Side-chain recognition between a minibinder and a four-helix bundle protein

The target is a four-helix bundle protein from Verrucomicrobiota: MTFDHERLNVYQRAIDFVAWSERATDDLPRALPVRDHLARAAESVPLNIAEGNGKPPGADRCRFLDIARGSALECAACLDVMEARGRMSESRVAEGKAVLVEVVSMLVGMIRANSATRVCESVGGVEYGISDNAGESKSRSTSMSKRGKVRTYPQGGVR

The starting binder is a 74-residue minibinder: DLFDRLREIYREEGEDGSIEELLEKILKALKEEIKDKEIFDKLKKLLTARAKESDDLSDFFWIAMGYIDEELSQ

Predicted structure:
Amino acid sequence: MTFDHERLNVYQRAIDFVAWSERATDDLPRALPVRDHLARAAESVPLNIAEGNGKPPGADRCRFLDIARGSALECAACLDVMEARGRMSESRVAEGKAVLVEVVSMLVGMIRANSATRVCESVGGVEYGISDNAGESKSRSTSMSKRGKVRTYPQGGVR
Amino acid sequence: DLFDRLREIYREEGEDGSIEELLEKILKALKEEIKDKEIFDKLKKLLTARAKESDDLSDFFWIAMGYIDEELSQ
Repeated sequence: MTFDHERLNVYQRAIDFVAWSERATDDLPRALPVRDHLARAAESVPLNIAEGNGKPPGADRCRFLDIARGSALECAACLDVMEARGRMSESRVAEGKAVLVEVVSMLVGMIRANSATRVCESVGGVEYGISDNAGESKSRSTSMSKRGKVRTYPQGGVR
Repeated sequence: DLFDRLREIYREEGEDGSIEELLEKILKALKEEIKDKEIFDKLKKLLTARAKESDDLSDFFWIAMGYIDEELSQ
């Protein structure tokens, strides 16, 4: 017997990130504060997905999905901090961020699907992944080719 | 399962694939796998609208997977 949240692709991918983050930081000092920070944020992602999935469609479900999205963005920031401290290579950070982008994008899709079906308390500002400064002036950056042109991320202010 | 099939479709499109072609292949797979017509019609509308707004294949695909995850979880 499997729990309903175990069938979600976003949950499975979030668990993949937890496993990846453990391997990516195994050789770091356990006293390094950002290592502990990443571990806690990484665990928070699938736990909040599971909790949201236990709620019927609506604002409460979206609230937990949004908490999971925020925790995924926090993970990305932790990877940036590790890179800045010389504890993680640029290529390893990109590897982890690729997984996190998938998770965040799937959460955006789930939240939007809830909004299209029911009244759902909107996550702050415009719908994630759609706006590029749309009316609210919540700025995003873009890149080209993908690098020389505008490149966007789900909201959260990460570059 | 359906999600494995969708990931395979995405993998086969590669980085140079077209969002429009990917959408068509996703919808074909959903039509074959989802028996509830109301769920399929809703997903078709959501995914078609998202494809028109998207300019990044990867972003479109993973947001679409989120739509599908949500609608099938109900």

The site is mostly helical. It includes the target stretch from Glu102 to Thr117, together with target Leu8, Asn9, Val10, Pro57 and Arg61. The binder meets it chiefly through helix 4, with further contacts from helices 1 and 3. All structures here are predicted, and every verdict on binding is computed from them rather than measured. Each design is made from and compared with the reference, the best binder so far, and swaps always refer to binder residues.

Design 1. In p.Arg50Glu + p.Glu71Tyr, the original helix 3 arginine lies near target Arg112, and the helix 4 glutamate grazes target Ala113 and Thr117. The variant's predicted affinity increases greatly. Binder Glu50 forms a salt bridge with target Arg112, binder Tyr71 rests against target Ala113, and a shift in pose brings binder Ile63 onto target Val108. Turning repulsion into attraction is a likely contributor, although neither swap is tested alone. This design becomes the reference.

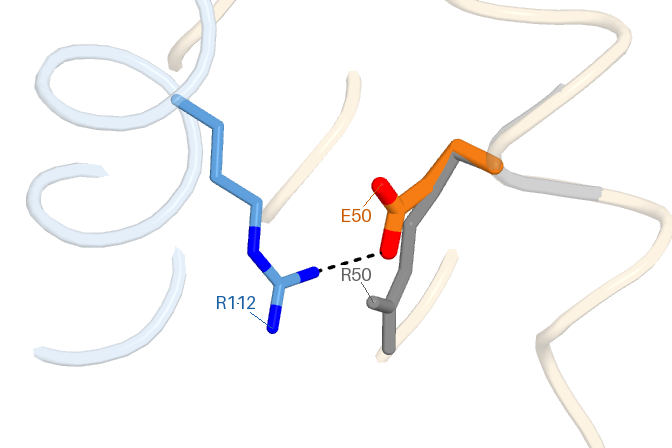
The p.Arg50Glu swap beside target Arg112, with the old binder laid onto the new pose, the old side chain gray, the new one orange and the target residue blue. The close-ups each come from a single predicted structure, whose polar contacts are dashed; only those that persist from model to model count as bonds in the text.

Design 2. The pair p.Arg7Lys + p.Lys52Val replaces a helix 1 arginine that hydrogen-bonds to target Asn9 and a helix 3 lysine with no lasting target contact. In this model, the pair appears to leave the binder no better or worse at binding. Binder Lys7 keeps the hydrogen bond and binder Val52 finds no partner, which suggests that one donor can stand in for another at position 7. Neither swap is kept.

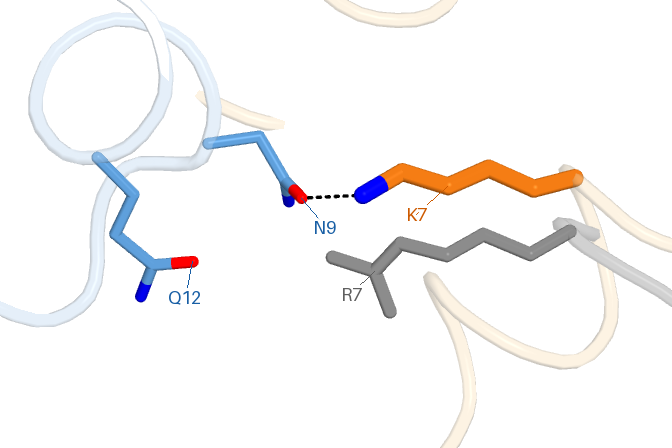
The p.Arg7Lys swap with target Asn9 and Gln12.

Design 3. The swaps p.Glu50Asn + p.Asp59Pro + p.Asp69Tyr replace the partner of target Arg112 and two helix 4 aspartates. Binder Asp59 hydrogen-bonds to target Ser105, while binder Asp69 bonds to the side chain of target Asn9 and the backbone of target Asn9 and Val10. Predicted affinity falls steeply relative to the reference. The asparagine and proline hardly reach the target. The tyrosine lies against target Leu8 and Met110 and bonds to target Asn53, but the backbone bonds are gone. Several polar links fail together, so the blame cannot be divided.

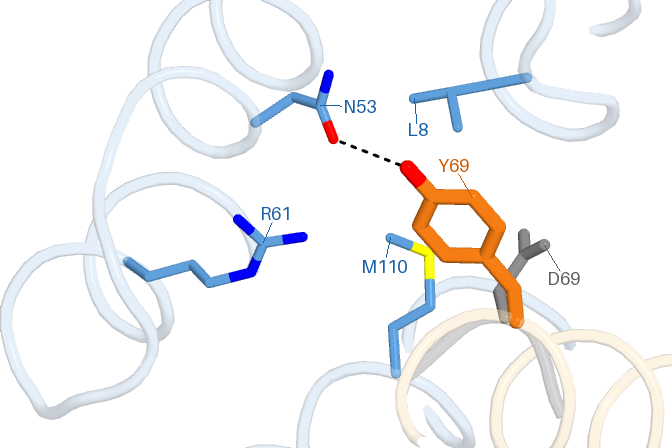
The p.Asp69Tyr swap with target Leu8, Asn53, Arg61 and Met110, the old binder laid onto the new pose.

Design 4. With p.Arg7Leu + p.Asp69Ser + p.Glu70Leu, both hydrogen-bond partners of target Asn9 change, as does a helix 4 glutamate that pairs with target Arg61 and bonds to target Asn114. The variant's computed affinity decreases greatly. No reliable pose emerges, so its contacts cannot be read. Leucine side chains cannot hydrogen-bond and serine has little reach, which plausibly leaves too few polar anchors.

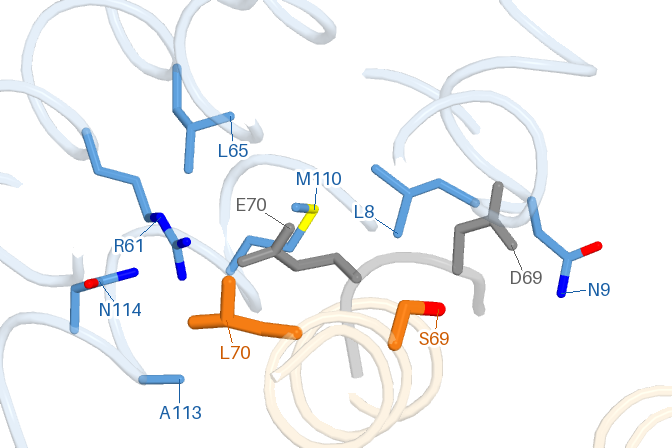
The p.Glu70Leu and p.Asp69Ser swaps with target Leu8, Asn9, Arg61, Met110 and Asn114.

Design 5. In p.Glu50Leu + p.Asp59Arg + p.Glu70Leu, the outgoing acids engage target Arg112, Ser105 and Arg61, respectively. In this model, the swaps appear to leave the binder far worse at binding. Binder Leu50 only brushes target Arg112, binder Arg59 has no settled contact, and binder Leu70 lies against target Met110, Ala113 and Asn114 without polar bonds. Binder Glu53 takes over the bridge to target Arg112, but this apparently cannot offset removing acids that face a site with two arginines.

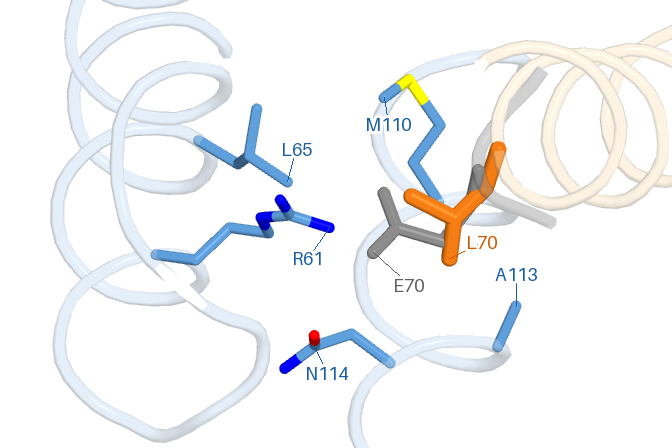
The p.Glu70Leu swap with target Arg61, Met110, Ala113 and Asn114.

Design 6. The single swap p.Phe3Leu replaces a helix 1 ring that rests on target Asn9. Predicted affinity falls relative to the reference. Leucine touches the same residue, but the pose moves and binder Asp69 loses its bond to the side chain of target Asn9. The shorter, branched residue may seat this region differently, though the contacts offer no firm explanation.

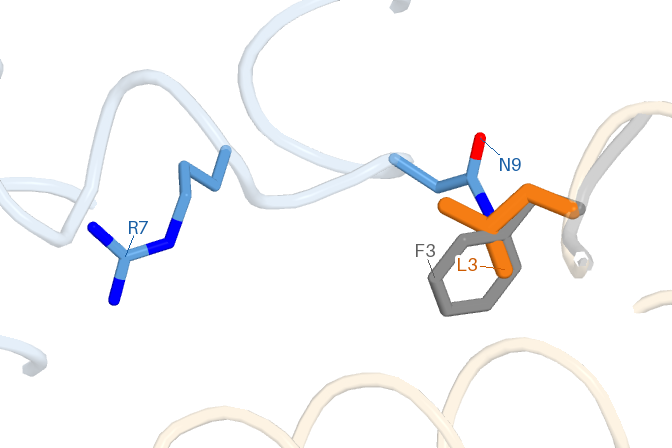
The p.Phe3Leu swap with target Arg7 and Asn9, the old binder laid onto the new pose.

Design 7. At the end of helix 4, p.Ser73Thr adds a methyl group to a residue that hydrogen-bonds to target Arg61. The variant's predicted affinity is maintained. Threonine instead leans on target Arg7 and Leu8, while binder Asp69 slips away from target Met110. The gains and losses seem to cancel, and the reference keeps its serine.

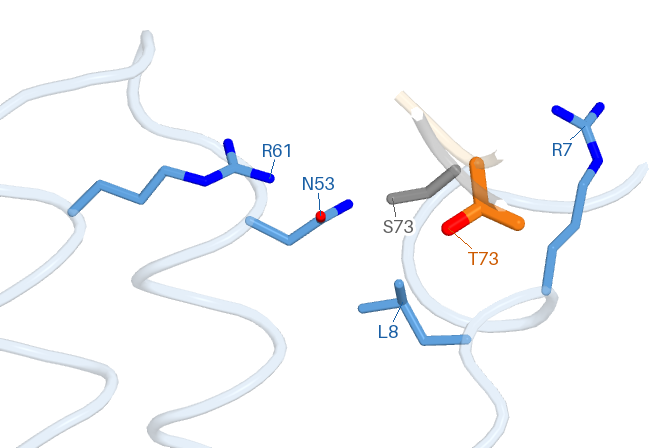
The p.Ser73Thr swap with target Arg7, Leu8, Asn53 and Arg61.

Design 8. The swap p.Gly66Met sits midway along helix 4, where glycine lightly touches target Met106, Gly109 and Met110. In this model, it appears to leave the binder far worse at binding. The prediction yields no trustworthy bound arrangement. The helices probably approach so closely here that a methionine would push them apart.

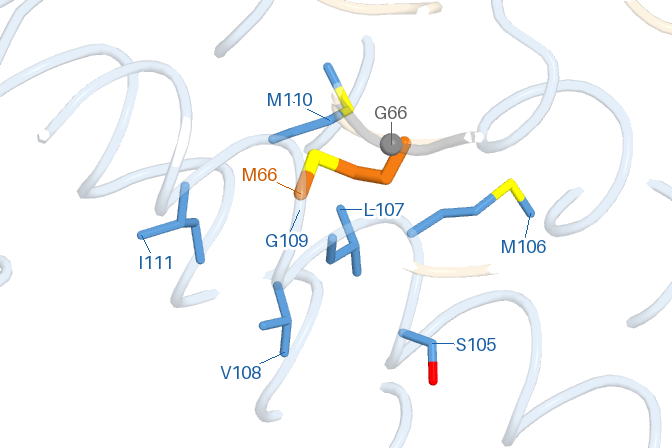
The p.Gly66Met variant laid onto the earlier pose, with target Ser105 through Ile111.

Design 9. The pair p.Ile63Gln + p.Asp69Val changes a helix 4 isoleucine lying on target Ser105 and Val108, and the aspartate that holds the backbone of target Asn9 and Val10. Computed affinity falls far below that of the reference. Glutamine stays on target Ser105 and bonds to target Arg112, but valine merely skims target Met110, and binder Phe3 leaves target Asn9. A valine side chain cannot accept hydrogen bonds, which is a likely cost, although lost packing on target Val108 may also count.

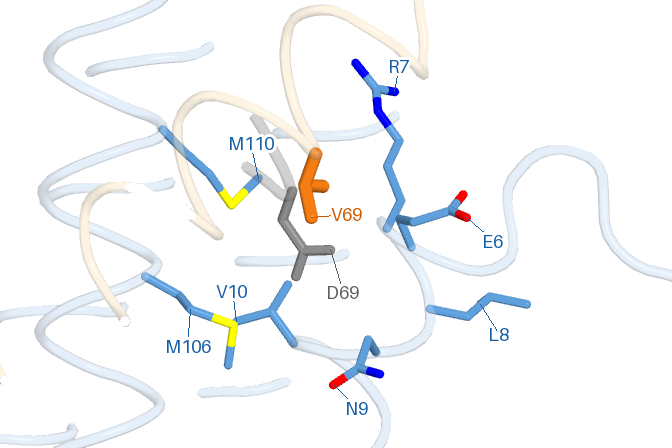
The p.Asp69Val swap with target Leu8, Asn9, Val10 and Met110.

Design 10. In p.Phe3Met + p.Arg7Gln, both helix 1 contacts with target Asn9 are exchanged. The variant's expected affinity is maintained. Methionine supplies the packing and glutamine the hydrogen bond, so binder position 7 seems not to need a charge. Flexible methionine may follow the reach of phenylalanine better than leucine does. The reference is unchanged.

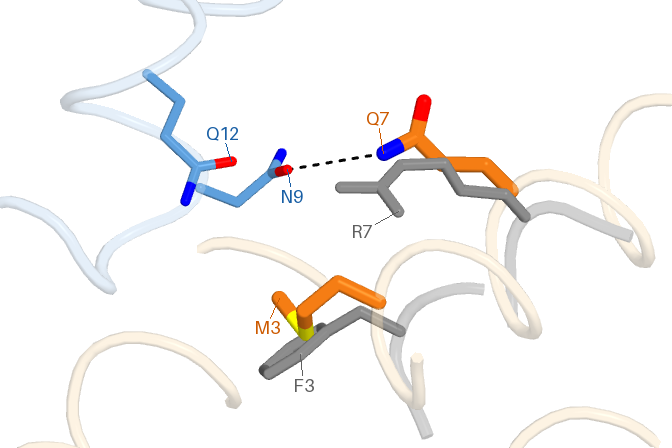
The p.Phe3Met and p.Arg7Gln swaps with target Asn9 and Gln12.

Design 11. The swap p.Trp62Arg replaces a helix 4 indole that covers target Glu102 and Met106. In this model, it appears to leave the binder much worse at binding. Arginine lies along target Val101, Glu102 and Ser105, forming no salt bridge and giving up target Met106. A broad ring against methionine is probably worth more here than a positive charge near glutamate.

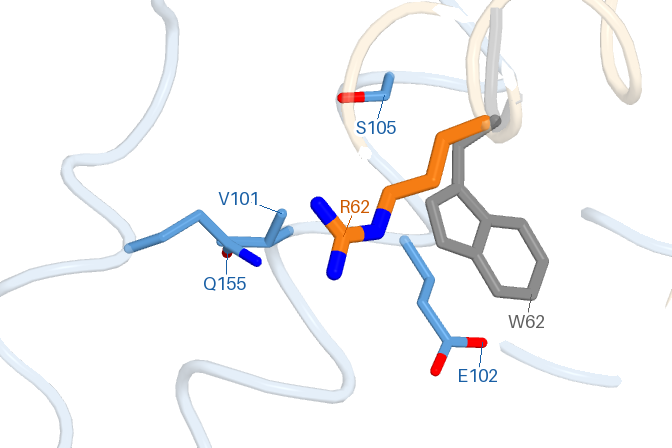
The p.Trp62Arg swap with target Val101, Glu102 and Ser105, the old binder laid onto the new pose.

Design 12. The swaps p.Glu50Tyr + p.Lys52Arg + p.Gln74Asn alter the acid paired with target Arg112, a lysine without a steady partner, and the terminal residue that grazes target Pro57. Predicted affinity falls sharply relative to the reference. Tyrosine scarcely meets target Arg112, the other new residues add little, and binder Asp59 loses its bond to target Ser105. The missing salt bridge is the most plausible cause, though it is not isolated.

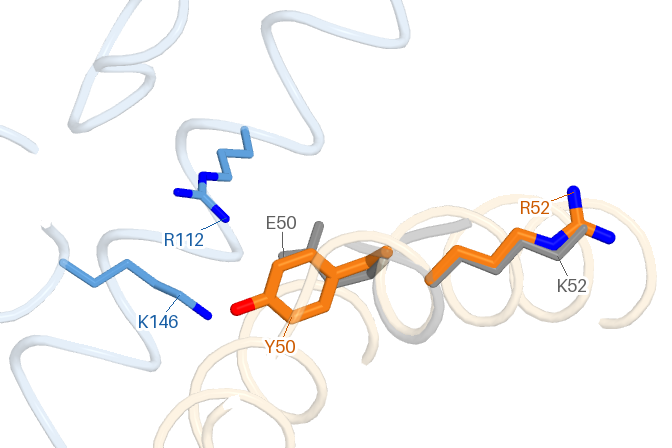
The p.Glu50Tyr and p.Lys52Arg swaps with target Arg112 and Lys146, the old binder laid onto the new pose.

Design 13. In helix 4, p.Tyr67Asn replaces a ring spread over target Gly109, Arg112 and Ala113. The variant's modelled affinity is maintained. Asparagine sits against target Gly109 and bonds to its backbone, while binder Leu46 moves onto target Ala113. These contacts may compensate for the ring. The swap is not carried forward.

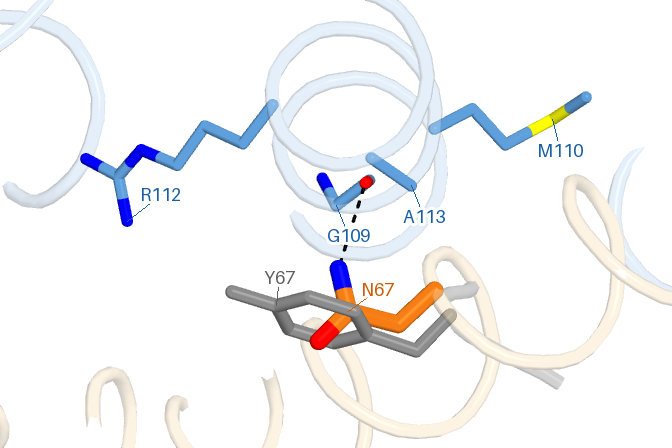
The p.Tyr67Asn swap with target Gly109, Met110, Arg112 and Ala113.

Design 14. The swap p.Gly66Ser gives a small polar side chain to the position facing target Met106, Gly109 and Met110. In this model, it appears to leave the binder far worse at binding. As with methionine, no dependable pose results. That even serine has this effect suggests there is no room for a side chain, however light glycine's own contacts look.

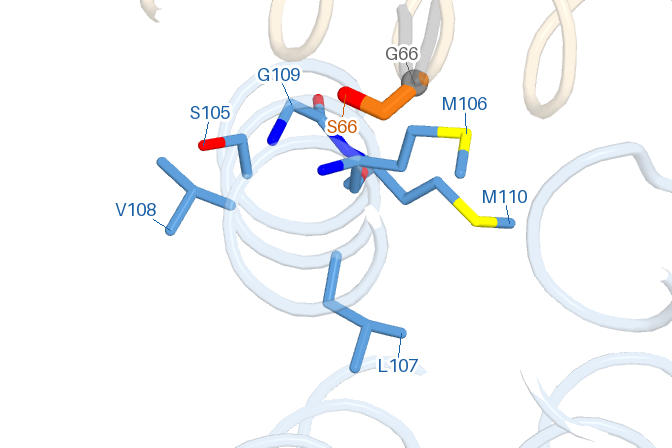
The p.Gly66Ser variant laid onto the earlier pose, with target Ser105 through Met110.

Design 15. With p.Glu70Ile, a branched hydrocarbon replaces the glutamate that bridges to target Arg61, bonds to target Asn114 and lies on target Met110 and Ala113. Predicted affinity falls relative to the reference. Isoleucine retains only target Met110, which binder Asp69 now loses. The likely trouble is that the polar bonds are surrendered with no added packing in return.

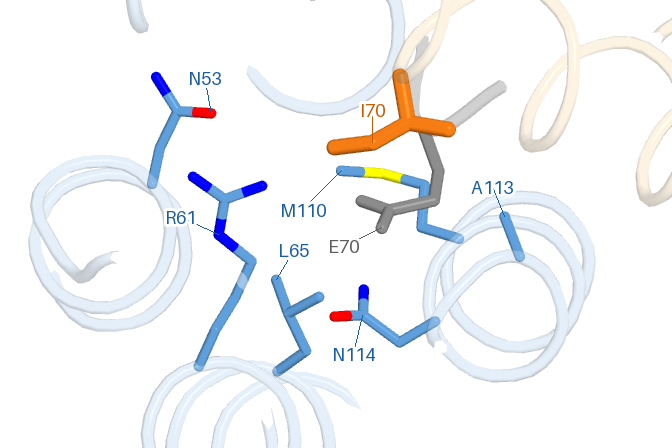
The p.Glu70Ile swap with target Arg61, Met110, Ala113 and Asn114.

Design 16. The pair p.Phe3Ile + p.Glu50Ile replaces the ring on target Asn9 and the acid beside target Arg112. The variant's computed affinity decreases greatly. Binder Ile3 touches target Leu8 and Asn9, but binder Ile50 has no lasting partner and binder Ile63 comes off target Val108. Loss of the salt bridge probably matters, and design 6 suggests that a branched residue at position 3 could add to the cost.

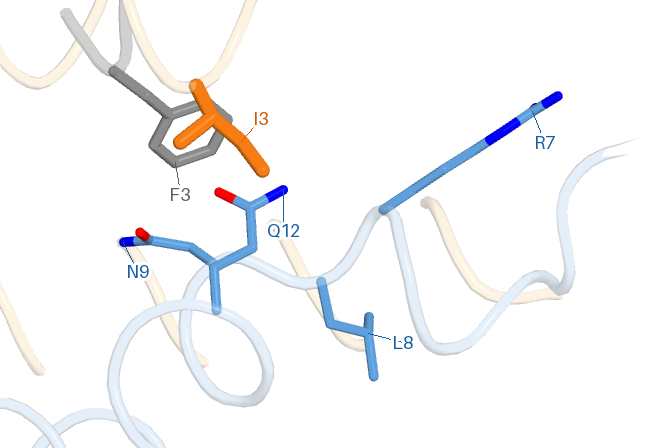
The p.Phe3Ile swap with target Arg7, Leu8, Asn9 and Gln12.

Design 17. The swap p.Glu70Phe puts an aromatic ring in place of the glutamate bonded to target Arg61 and Asn114. In this model, it appears to leave the binder better at binding. Phenylalanine spreads across target Pro57, Arg61, Met110, Ala113, Asn114 and Thr117. Unlike isoleucine, the flat ring seems to cover enough surface to more than repay the lost polar bonds. This design becomes the reference.

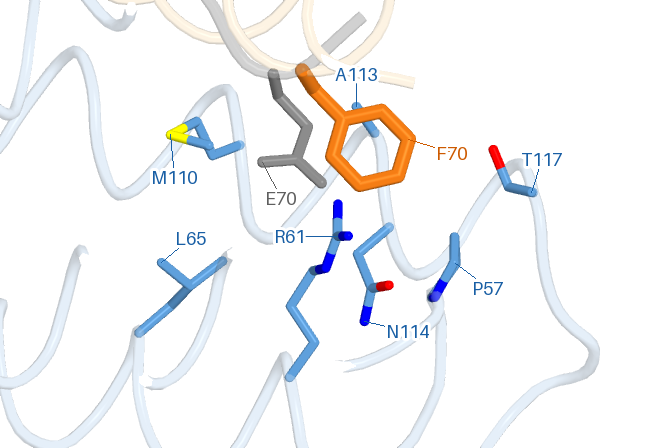
The p.Glu70Phe swap with target Pro57, Arg61, Met110, Ala113, Asn114 and Thr117.

Design 18. The swaps p.Asp59Glu + p.Asp69Gln + p.Phe70Tyr lengthen the residues bonded to target Ser105 and to the backbone of target Asn9 and Val10, and add a hydroxyl to the ring beside target Arg61. Predicted affinity rises relative to the reference. Binder Glu59 only grazes target Ser105. Binder Gln69 keeps the backbone bonds and adds packing on target Val10, though the side-chain bond to target Asn9 goes. Binder Tyr70 retains much of the ring's packing and hydrogen-bonds to target Arg61 and Asn114. The new contacts at either 69 or 70 could explain the gain, and all three swaps enter the reference.

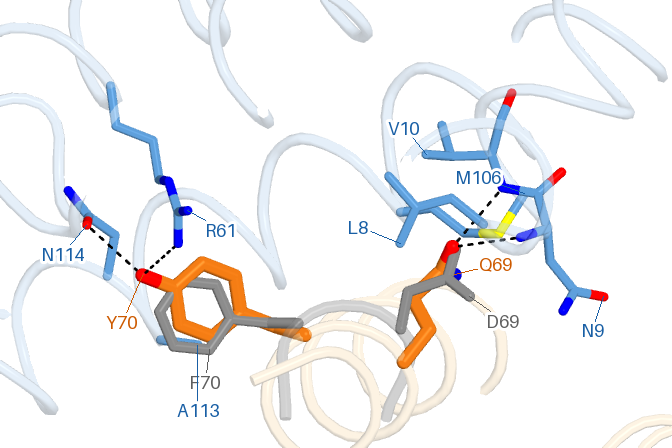
The p.Phe70Tyr and p.Asp69Gln swaps with target Leu8, Asn9, Val10, Arg61 and Asn114.

Design 19. In p.Glu59Pro + p.Tyr70Phe, the outgoing glutamate brushes target Ser105 and the tyrosine bonds to target Arg61 and Asn114. The variant's predicted affinity decreases. Proline remains marginal, and phenylalanine packs without those bonds. Binder Gln69 also loses its packing on target Val10 and Met110, and binder Tyr71 loses a hydrogen bond to target Thr117. This fits a useful role for the hydroxyl at position 70, but proline may also disturb helix 4. Neither swap is kept.

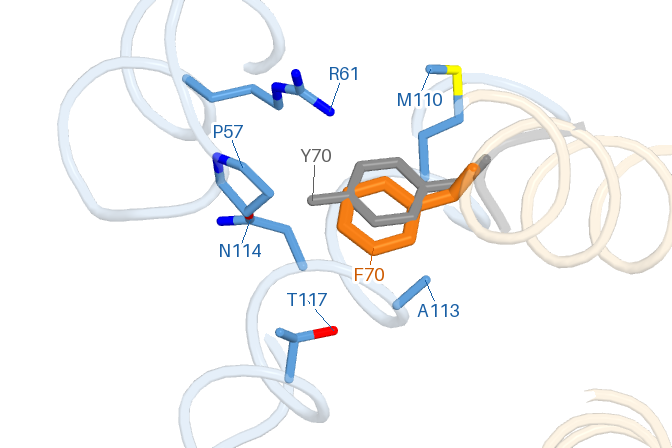
The p.Tyr70Phe swap with target Pro57, Arg61, Met110, Ala113 and Asn114.

The best binder overall is design 18: DLFDRLREIYREEGEDGSIEELLEKILKALKEEIKDKEIFDKLKKLLTAEAKESDDLSEFFWIAMGYIQYYLSQ

It differs from the start by p.Arg50Glu + p.Asp59Glu + p.Asp69Gln + p.Glu70Tyr + p.Glu71Tyr. It is predicted to bind far better, and its interface is modelled with confidence.

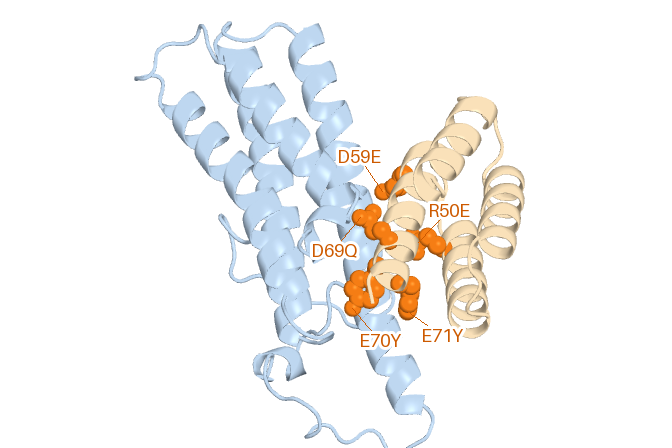
The whole final complex, with the target pale blue, the binder pale orange and the side chains that differ from the start as orange spheres.

For this target, the predictions favor a binder whose helix 4 lies close against the site. Single swaps give the clearest guidance: glycine at binder position 66, tryptophan at 62 over target Met106, and an aromatic ring at 70, where tyrosine can also bond to target Arg61 and Asn114. Combined swaps point to glutamate at binder position 50 opposite target Arg112, and to an acceptor at 69, aspartate or glutamine, that reaches the backbone of target Asn9 and Val10. Binder Ile63 and Tyr71 add contacts whose separate worth is untested, and phenylalanine or methionine suits position 3.

Binder positions 7, 52, 67 and 73 each accept an alternative with little predicted effect. The predictions disfavor a side chain at 66, arginine at 62, and branched aliphatic residues at 3 or 70. They also go against every variant that gives up the acid at 50 or the backbone hydrogen bonds at 69.